# Designing a minibinder against an MmcQ/YjbR family protein

The target was an MmcQ/YjbR family DNA-binding protein from Alphaproteobacteria.

Target sequence: MAGAVLMATRIPAPRGDIQRFRLRGSRGGRTVRAMTRALVTEICTALPGVEHSDPWGGGHDAWKVAGKMFAVVGTAADGVSVKTTSIEDAAFLIELGRAERAPYFHRSWVRVPWGVTDRAELEDRISTSYRLVRGGLTRRVQTGLPPLPDPSAGA

The starting design was a helical minibinder of 77 residues.

Starting sequence: SKKEEFYRLIDEFNELLDQDDPDEDELERLHNEIFDAFEAASKADNDEDAYMIAIYNAFKRLDEKFPDAYKAIKDSQ

In silico complex, binder last:
Amino acid sequence: MAGAVLMATRIPAPRGDIQRFRLRGSRGGRTVRAMTRALVTEICTALPGVEHSDPWGGGHDAWKVAGKMFAVVGTAADGVSVKTTSIEDAAFLIELGRAERAPYFHRSWVRVPWGVTDRAELEDRISTSYRLVRGGLTRRVQTGLPPLPDPSAGA
Amino acid sequence: SKKEEFYRLIDEFNELLDQDDPDEDELERLHNEIFDAFEAASKADNDEDAYMIAIYNAFKRLDEKFPDAYKAIKDSQ
Repeated sequence: MAGAVLMATRIPAPRGDIQRFRLRGSRGGRTVRAMTRALVTEICTALPGVEHSDPWGGGHDAWKVAGKMFAVVGTAADGVSVKTTSIEDAAFLIELGRAERAPYFHRSWVRVPWGVTDRAELEDRISTSYRLVRGGLTRRVQTGLPPLPDPSAGA
Repeated sequence: SKKEEFYRLIDEFNELLDQDDPDEDELERLHNEIFDAFEAASKADNDEDAYMIAIYNAFKRLDEKFPDAYKAIKDSQ
């Protein structure tokens, strides 16, 4: 607050996409984590039949479909754990530096840290996990969920 | 039940962790069987939160007490 109050002029300089004039100063690392956690929330809540819980307490986000987890943000809020197609795909993503081993999940899961991802990749990884988890549900359960969006529709 | 089998394996795993020098082959076996039992119990149950809490607590405890054993199990996967 004090730093923002000391800015006597209203002239916008610096320019561009940088949010240098935020009312309350937040370090870029914490602001990025908060924004990316919010982005995961935006992506997940747009998926059909999504539920949320915090089963471990202390600020986890467990995103579920029909009671089954497909995306988890831990309390450090520095990445999201998601299911991949196979153990081999998970290992490949880790080898490429696109993800890390998801702690305490089956080795077909990975954790996508905020520092190596962008919106499009994040949407793809979450959507893939959601479809894998939903596809593993019984046919009866799947038909009770709202329909999947058309993949060709772009989101 | 699938739920009872899952928690029986969790209990057996935690009993192993109570030992001073637990058998790593048994820890690895139970680690893998717990994931299989979780999938079976989760299919029979609409909410998997309690199972995930039990897994988290057990594997975190393994990681804290015997980090080299946990690393060896992960490397063998």

The site on the target included a loop rich in aromatic and basic residues (Arg101, Tyr104, Phe105, His106 and Arg107), a loop carrying Pro55 and Trp56, and a strand carrying Lys68 and Met69. The binder presented its second, third and fourth helices to this surface.

All structures and outcomes here are model predictions, and experiments might show something different. Each design added mutations to the running best and was compared with it.

## Aspartate 49 to phenylalanine, phenylalanine 59 to tyrosine, lysine 60 to asparagine

The binder with these mutations was predicted to fall far short of the starting design. On helix 3, Asp49 had formed a hydrogen bond to the target's Ser53 and a salt bridge to its Lys64, while Phe59 and Lys60 had rested against its Tyr104. Phenylalanine cannot replace those polar bonds, but the complex could not be modelled reliably, so the cause remained open.

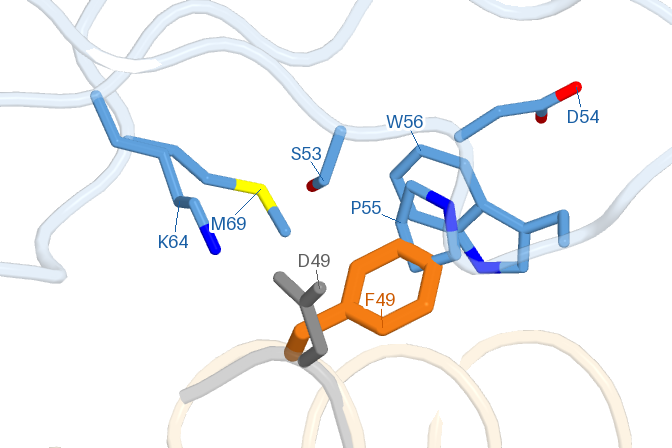
Aspartate 49 to phenylalanine, laid onto the earlier pose near target Ser53, Pro55 and Lys64, with the old side chain gray, the new one orange and target residues blue. The close-ups each come from a single predicted structure, whose polar contacts are dashed; the description keeps to bonds found in a majority of the models.

## Isoleucine 53 to methionine, tyrosine 70 to valine

According to the prediction, this pair made the binder much worse at holding the target. Residue 53 moved from the target's Pro55 to its Trp56. On helix 4, Val70 lost the tyrosine's packing against target Tyr104, and the binder's terminal Gln77 let go of target Arg107. The smaller side chain may have loosened that end of the binder.

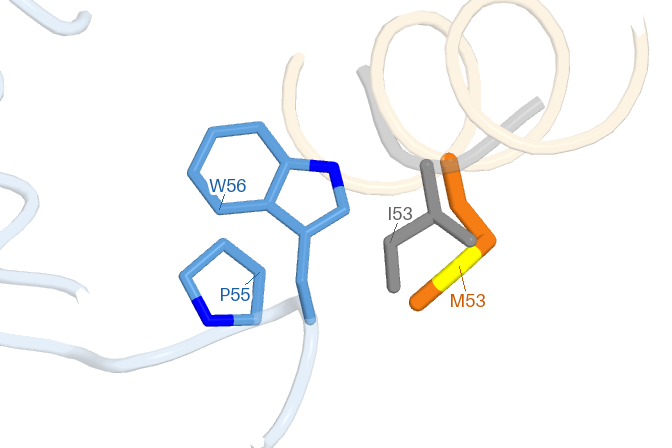
Isoleucine 53 to methionine, with target Pro55 and Trp56.

## Tyrosine 56 to histidine, lysine 74 to glutamine

Bearing these substitutions, the binder was expected to bind more strongly, and it became the running best. Its His56, on helix 3, kept the tyrosine's contacts with target Trp56 and Tyr104. On helix 4, Lys74 had lain against the target's Arg101, and Gln74 now hydrogen-bonded to it. Replacing a positive neighbour of arginine with a neutral acceptor plausibly helped, though neither mutation was tested alone.

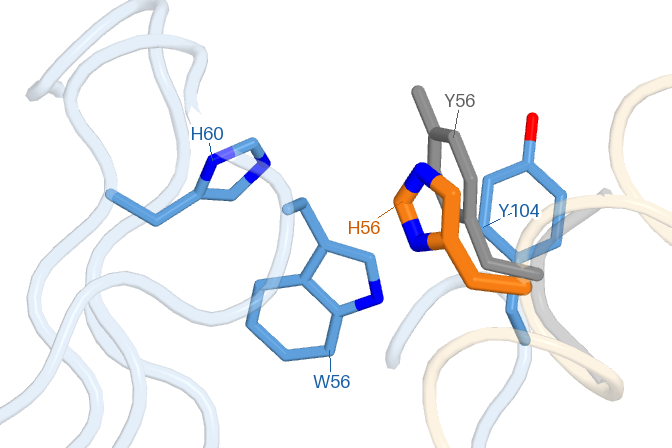
Tyrosine 56 to histidine, with target Trp56, His60 and Tyr104.

## Phenylalanine 35 to valine, glutamine 74 to lysine, glutamine 77 to glutamate

The computed effect of these mutations on binding was strongly unfavorable. Phe35, on helix 2, had packed against the target's Tyr104, Phe105 and His106, whereas valine made no lasting contact. Lys74 put a positive charge back beside target Arg101. Glu77 formed a salt bridge with that arginine, apparently too little to compensate.

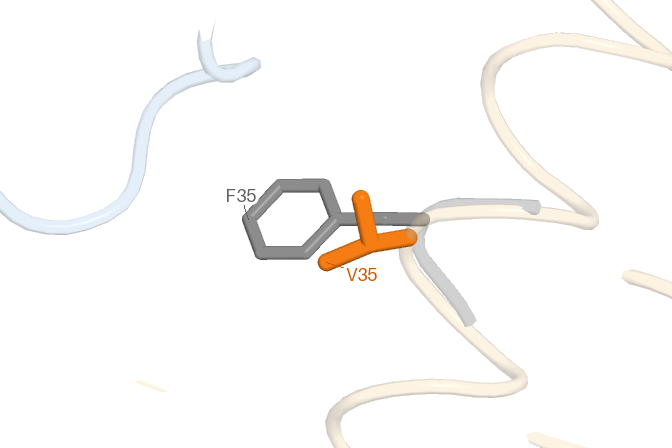
Phenylalanine 35 to valine, with the old binder laid onto the new pose and no target residue close enough to draw.

## Glutamate 48 to tyrosine, isoleucine 53 to glutamate

The binder with these helix 3 mutations underperformed the running best in the prediction. Tyr48 preserved the glutamate's contacts with target Lys68 and the Met69 backbone, but without a complementary charge. Glu53 left the target's Pro55 for its Trp56, a largely nonpolar setting that probably suited a carboxylate poorly. The binder's Gln74 also lost its bond to target Arg101.

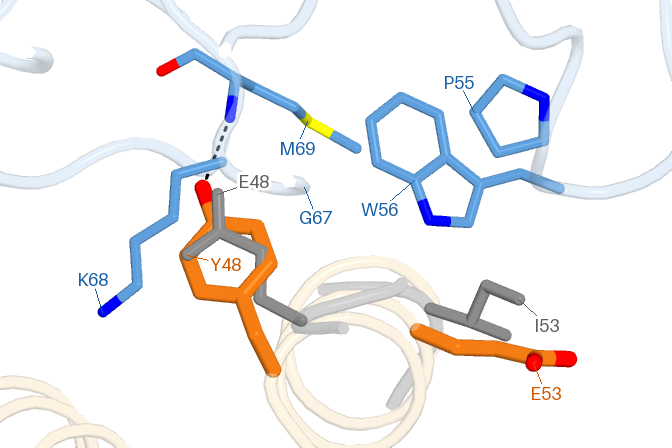
Glutamate 48 to tyrosine and isoleucine 53 to glutamate, with target Pro55, Trp56, Lys68 and Met69.

## Phenylalanine 35 to tyrosine, glutamine 77 to arginine

These mutations were predicted to leave the binder far less able to hold the target. Tyr35 added hydrogen bonds to the target backbone from Tyr104 to His106, but no longer packed against Tyr104. Arg77 bonded to target Arg107 through its backbone and lost the glutamine's packing. Bringing more positive charge to this basic loop may have been costly.

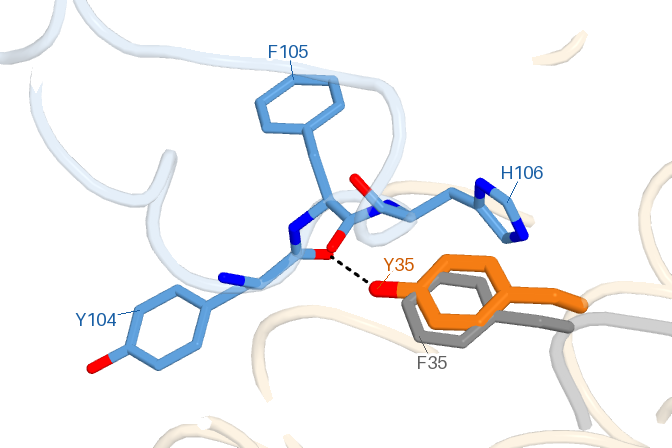
Phenylalanine 35 to tyrosine, with target Tyr104, Phe105 and His106.

## Phenylalanine 35 to glutamate, histidine 56 to tyrosine

With these substitutions, the binder was modelled as binding more strongly, and it became the running best. The pose shifted. Glu35 formed a salt bridge with the target's Arg101, lay against His106 and Arg107, and hydrogen-bonded to the Arg107 backbone. The restored Tyr56 packed against target Trp56, Tyr104 and Phe105, and hydrogen-bonded to His60 and the Tyr104 backbone.

The binder's Phe38 and Glu39 also reached target His106, while several contacts with target Lys68 disappeared. An acid seemed well matched to the basic loop, but its contribution could not be separated from the tyrosine's.

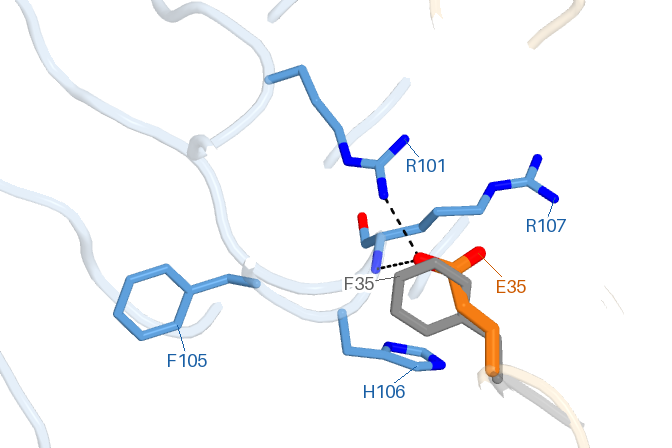
Phenylalanine 35 to glutamate, with the old binder laid onto the new pose beside target Arg101, His106 and Arg107.

## Phenylalanine 38 to proline, isoleucine 55 to valine, glutamine 77 to glutamate

The predicted effect on binding was about neutral, and the running best stayed unchanged. Pro38, a poor fit for a helix, gave up the packing on target His106, and Val55 remained marginal to the interface. Glu77 replaced a hydrogen bond to target Arg107 with salt bridges to Arg101 and Arg107. Gains and losses may have cancelled.

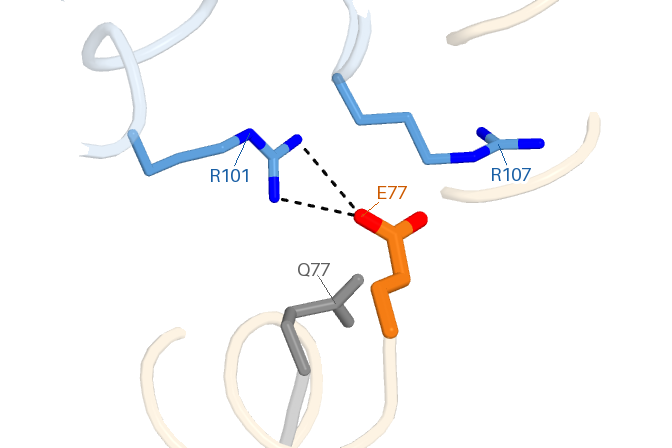
Glutamine 77 to glutamate, with target Arg101 and Arg107.

## Histidine 31 to phenylalanine, aspartate 49 to serine, isoleucine 55 to methionine

The binder with these mutations was predicted to outbind the running best, and all three were carried forward. Residue 31 only grazed target Arg101, before and after. Ser49 exchanged the aspartate's contacts with target Lys68 and Met69 for a hydrogen bond to the Gly67 backbone.

On helix 3, Met55 packed against the target's Phe105 and His106, which isoleucine had merely brushed, so its longer reach offered a plausible explanation. The binder's Glu48 also gained a salt bridge to target Lys68, and its Ile53 reached target Trp56.

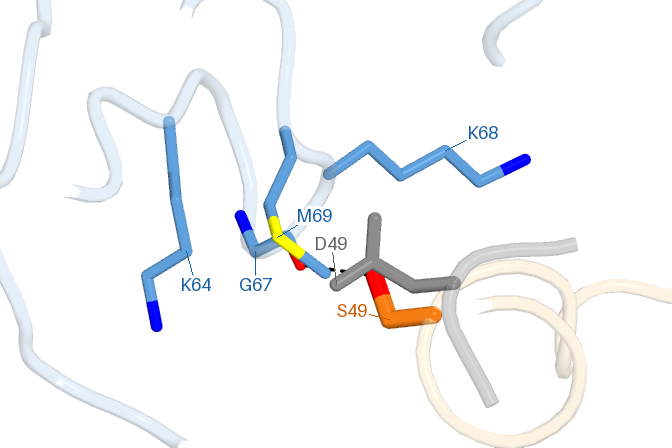
Aspartate 49 to serine, with target Gly67, Lys68 and Met69.

## Glutamate 39 to histidine, methionine 52 to tyrosine

According to the prediction, this pair greatly weakened the binder's hold. His39 lost what little contact the glutamate had made. Met52, on helix 3, had nestled against the target's Met69, Phe105 and Trp109, and tyrosine no longer touched Trp109. The binder's Phe38 packing and Glu48 salt bridge also disappeared, suggesting that the rigid ring fitted less well than a flexible methionine.

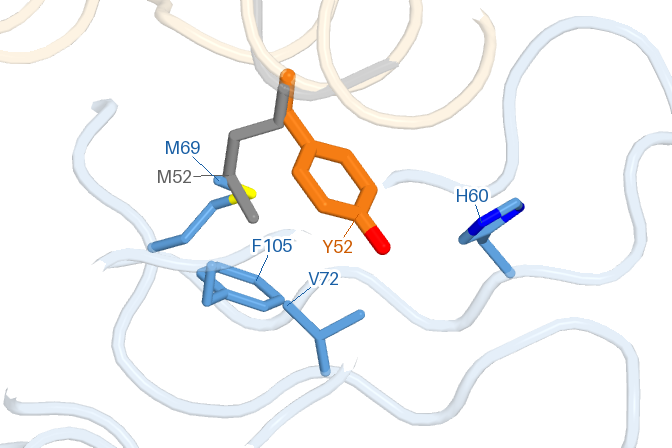
Methionine 52 to tyrosine, with the old binder laid onto the new pose near target His60, Met69 and Phe105.

## Glutamate 39 to arginine, tyrosine 56 to isoleucine

Bearing these substitutions, the binder was expected to bind much less strongly. Arg39 stayed peripheral, though it brought positive charge near the target's basic loop. Ile56 kept contact with target Tyr104 and Phe105 but lost the packing on Trp56 and the hydrogen bond to His60. A short aliphatic side chain apparently could not span both target loops.

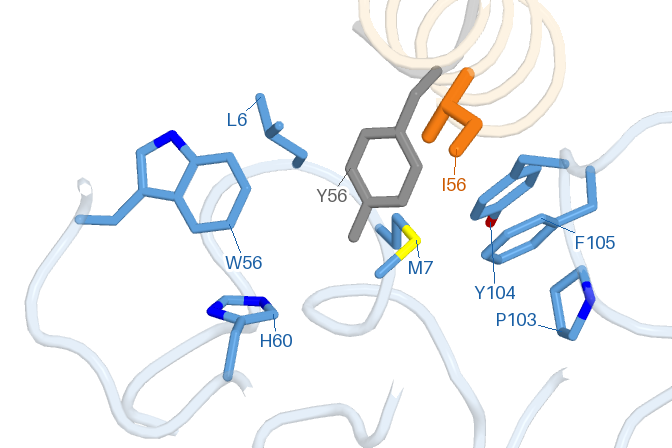
Tyrosine 56 to isoleucine, with target Trp56, His60, Tyr104 and Phe105.

## Glutamate 39 to threonine, glutamine 77 to methionine

The computed verdict on this pair was unfavorable. Thr39 gained a hydrogen bond to the target's His106, while Met77 traded a hydrogen bond to target Arg101 for packing on Arg107. Removing an acid and a polar acceptor near this basic patch may have outweighed the new contacts.

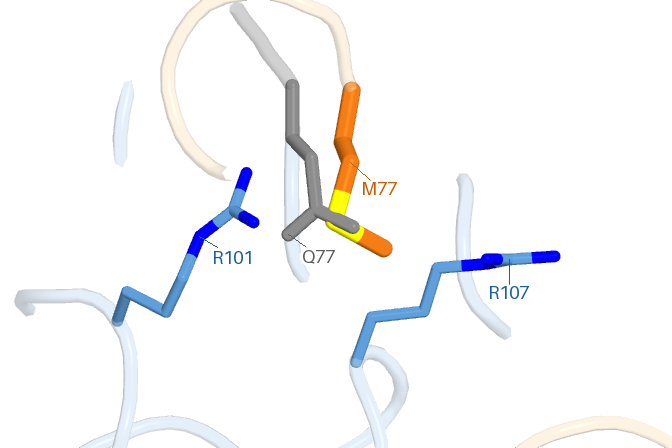
Glutamine 77 to methionine, with target Arg101 and Arg107.

## Asparagine 46 to glutamate, glutamate 48 to tyrosine

The binder with these mutations was predicted to underperform the running best. Glu46, in the loop before helix 3, gained a backbone hydrogen bond to target Lys68 and touched Thr138. Tyr48 replaced the salt bridge to that lysine with packing against it and target Val133, plus a bond to the Met69 backbone. The added contacts did not explain the decline, though the lost charge pairing might have contributed.

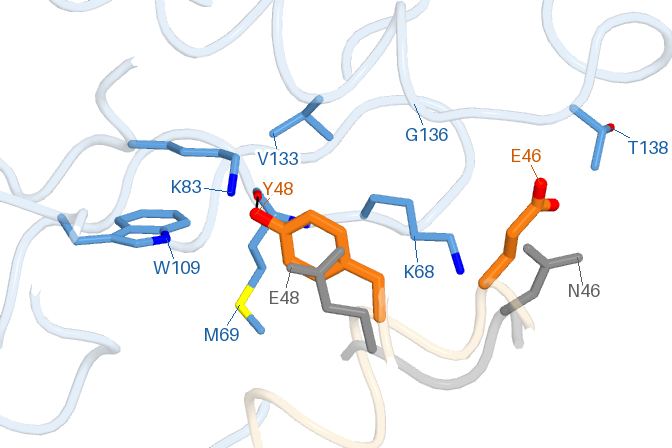
Glutamate 48 to tyrosine and asparagine 46 to glutamate, with target Lys68, Met69, Val133 and Thr138.

## Phenylalanine 31 to leucine, glutamate 48 to tryptophan, lysine 60 to glutamate

In the model, these mutations made the binder much worse at holding the target. Leu31 lost a faint contact, and Glu60 still packed against target Tyr104. Trp48 gave up the salt bridge and lay against the target's Lys68, Trp109 and Val133, while the binder's Met55 came off target Phe105. The bulky ring may have disturbed the seating of helix 3.

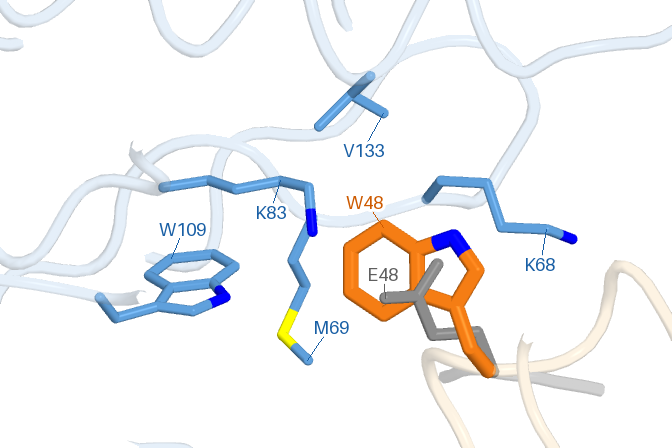
Glutamate 48 to tryptophan, with target Lys68, Trp109 and Val133.

## Glutamate 39 to asparagine, asparagine 46 to valine, tyrosine 70 to glycine

Carrying these substitutions, the binder was predicted to bind far more weakly. Asn39 hydrogen-bonded to target His106, and Val46 remained peripheral. Gly70 abandoned the target's Tyr104, and the binder's Gln74 lost its bond to target Arg101. As with valine earlier, removing the ring at position 70 coincided with lost contacts further along the chain, and glycine may also have destabilized helix 4.

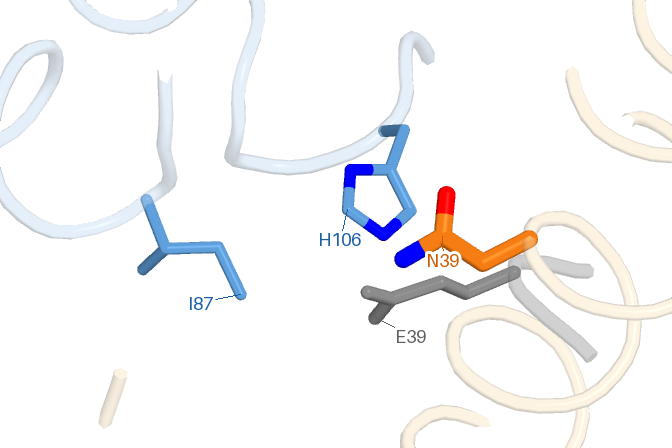
Glutamate 39 to asparagine, with target Ile87 and His106.

## Aspartate 63 to phenylalanine, glutamine 74 to histidine

The modelled effect on binding was roughly neutral, so neither mutation was kept. Phe63, on helix 3, and His74 packed against the target's Tyr104 and Arg101 respectively, without the former hydrogen bonds. The binder's Asp47 took over from Glu48 in pairing with target Lys68. Those hydrogen bonds seemed replaceable by packing.

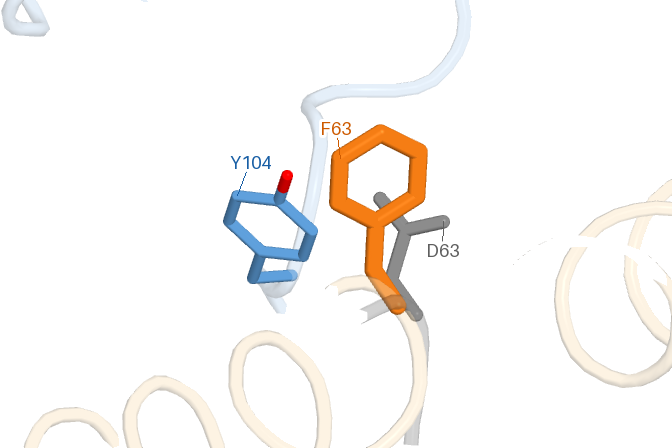
Aspartate 63 to phenylalanine, with target Tyr104.

## Isoleucine 53 to threonine, tyrosine 56 to tryptophan

The binder with this pair fell short of the running best in the prediction. Thr53 kept contact with target Trp56 but lost Pro55 and Met69. The tryptophan at binder position 56 retained the tyrosine's aromatic partners, without its hydrogen bond to target His60. Either loss could have mattered.

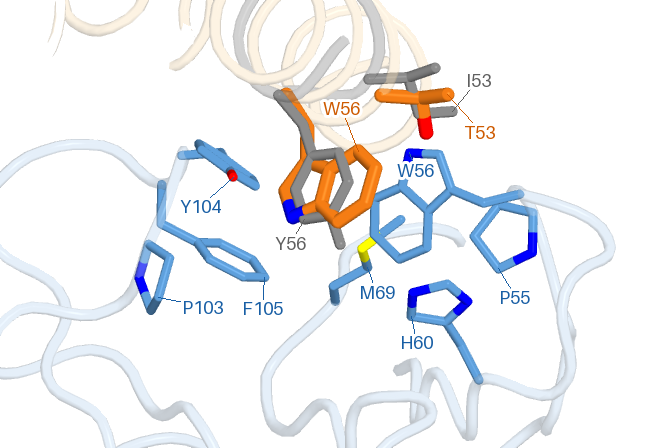
Tyrosine 56 to tryptophan and isoleucine 53 to threonine, with target Pro55, Trp56, His60, Met69, Tyr104 and Phe105.

## Serine 49 to aspartate, glutamine 74 to isoleucine

According to the prediction, these mutations left the binder's hold about the same, and they were not kept. Asp49 returned from the target's Gly67 to Lys68 and Met69, and the binder's Glu48 lost its salt bridge. Ile74 only skimmed target Arg101. Unless opposing effects cancelled, neither Ser49 nor the Gln74 hydrogen bond was essential.

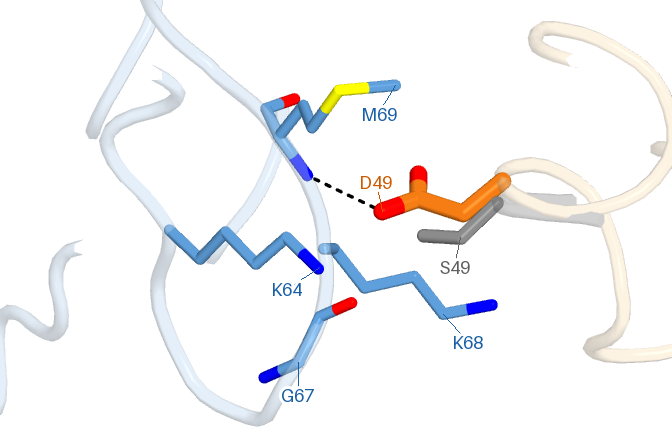
Serine 49 to aspartate, with target Gly67, Lys68 and Met69.

## The final design and what this target wants

The best design carried five net mutations: histidine 31 to phenylalanine, phenylalanine 35 to glutamate, aspartate 49 to serine, isoleucine 55 to methionine and lysine 74 to glutamine. It was predicted to bind far better than the start, with a confidently modelled interface.

Final sequence: SKKEEFYRLIDEFNELLDQDDPDEDELERLFNEIEDAFEAASKADNDESAYMIAMYNAFKRLDEKFPDAYKAIQDSQ

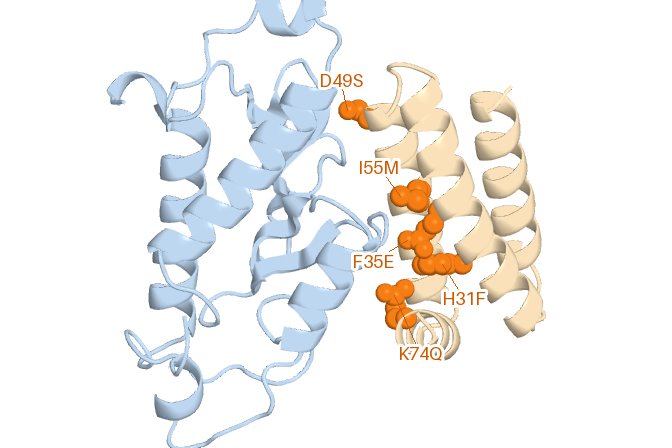
The final complex, with the target pale blue, the binder pale orange and side chains that differ from the start as orange spheres.

Because mutations always came in groups, preferences at single positions remained inferences. The predictions favored a hydrophobic face on helix 3, with flexible Met52 and Met55 against the target's Phe105, and Ile53 against its Pro55, Trp56 and Met69. The binder's Tyr56 spanned the two target loops and hydrogen-bonded to His60, while its Phe59, Lys60, Asp63 and Tyr70 surrounded target Tyr104.

Around that core, the predictions favored acidic or neutral partners for the target's positive charges. The binder's Glu35 paired with both Arg101 and Arg107, its Asp36 with Arg107 and its Glu48 with Lys68, while its Gln74 and Gln77 hydrogen-bonded to Arg101. Binder positions 49, 63 and 74 appeared to tolerate some variety.

The predictions disfavored designs with positive side chains at binder positions 39, 74 or 77, aromatic rings at 48 or 52, polar residues at 53, or smaller, nonaromatic replacements for the tyrosines at 56 and 70.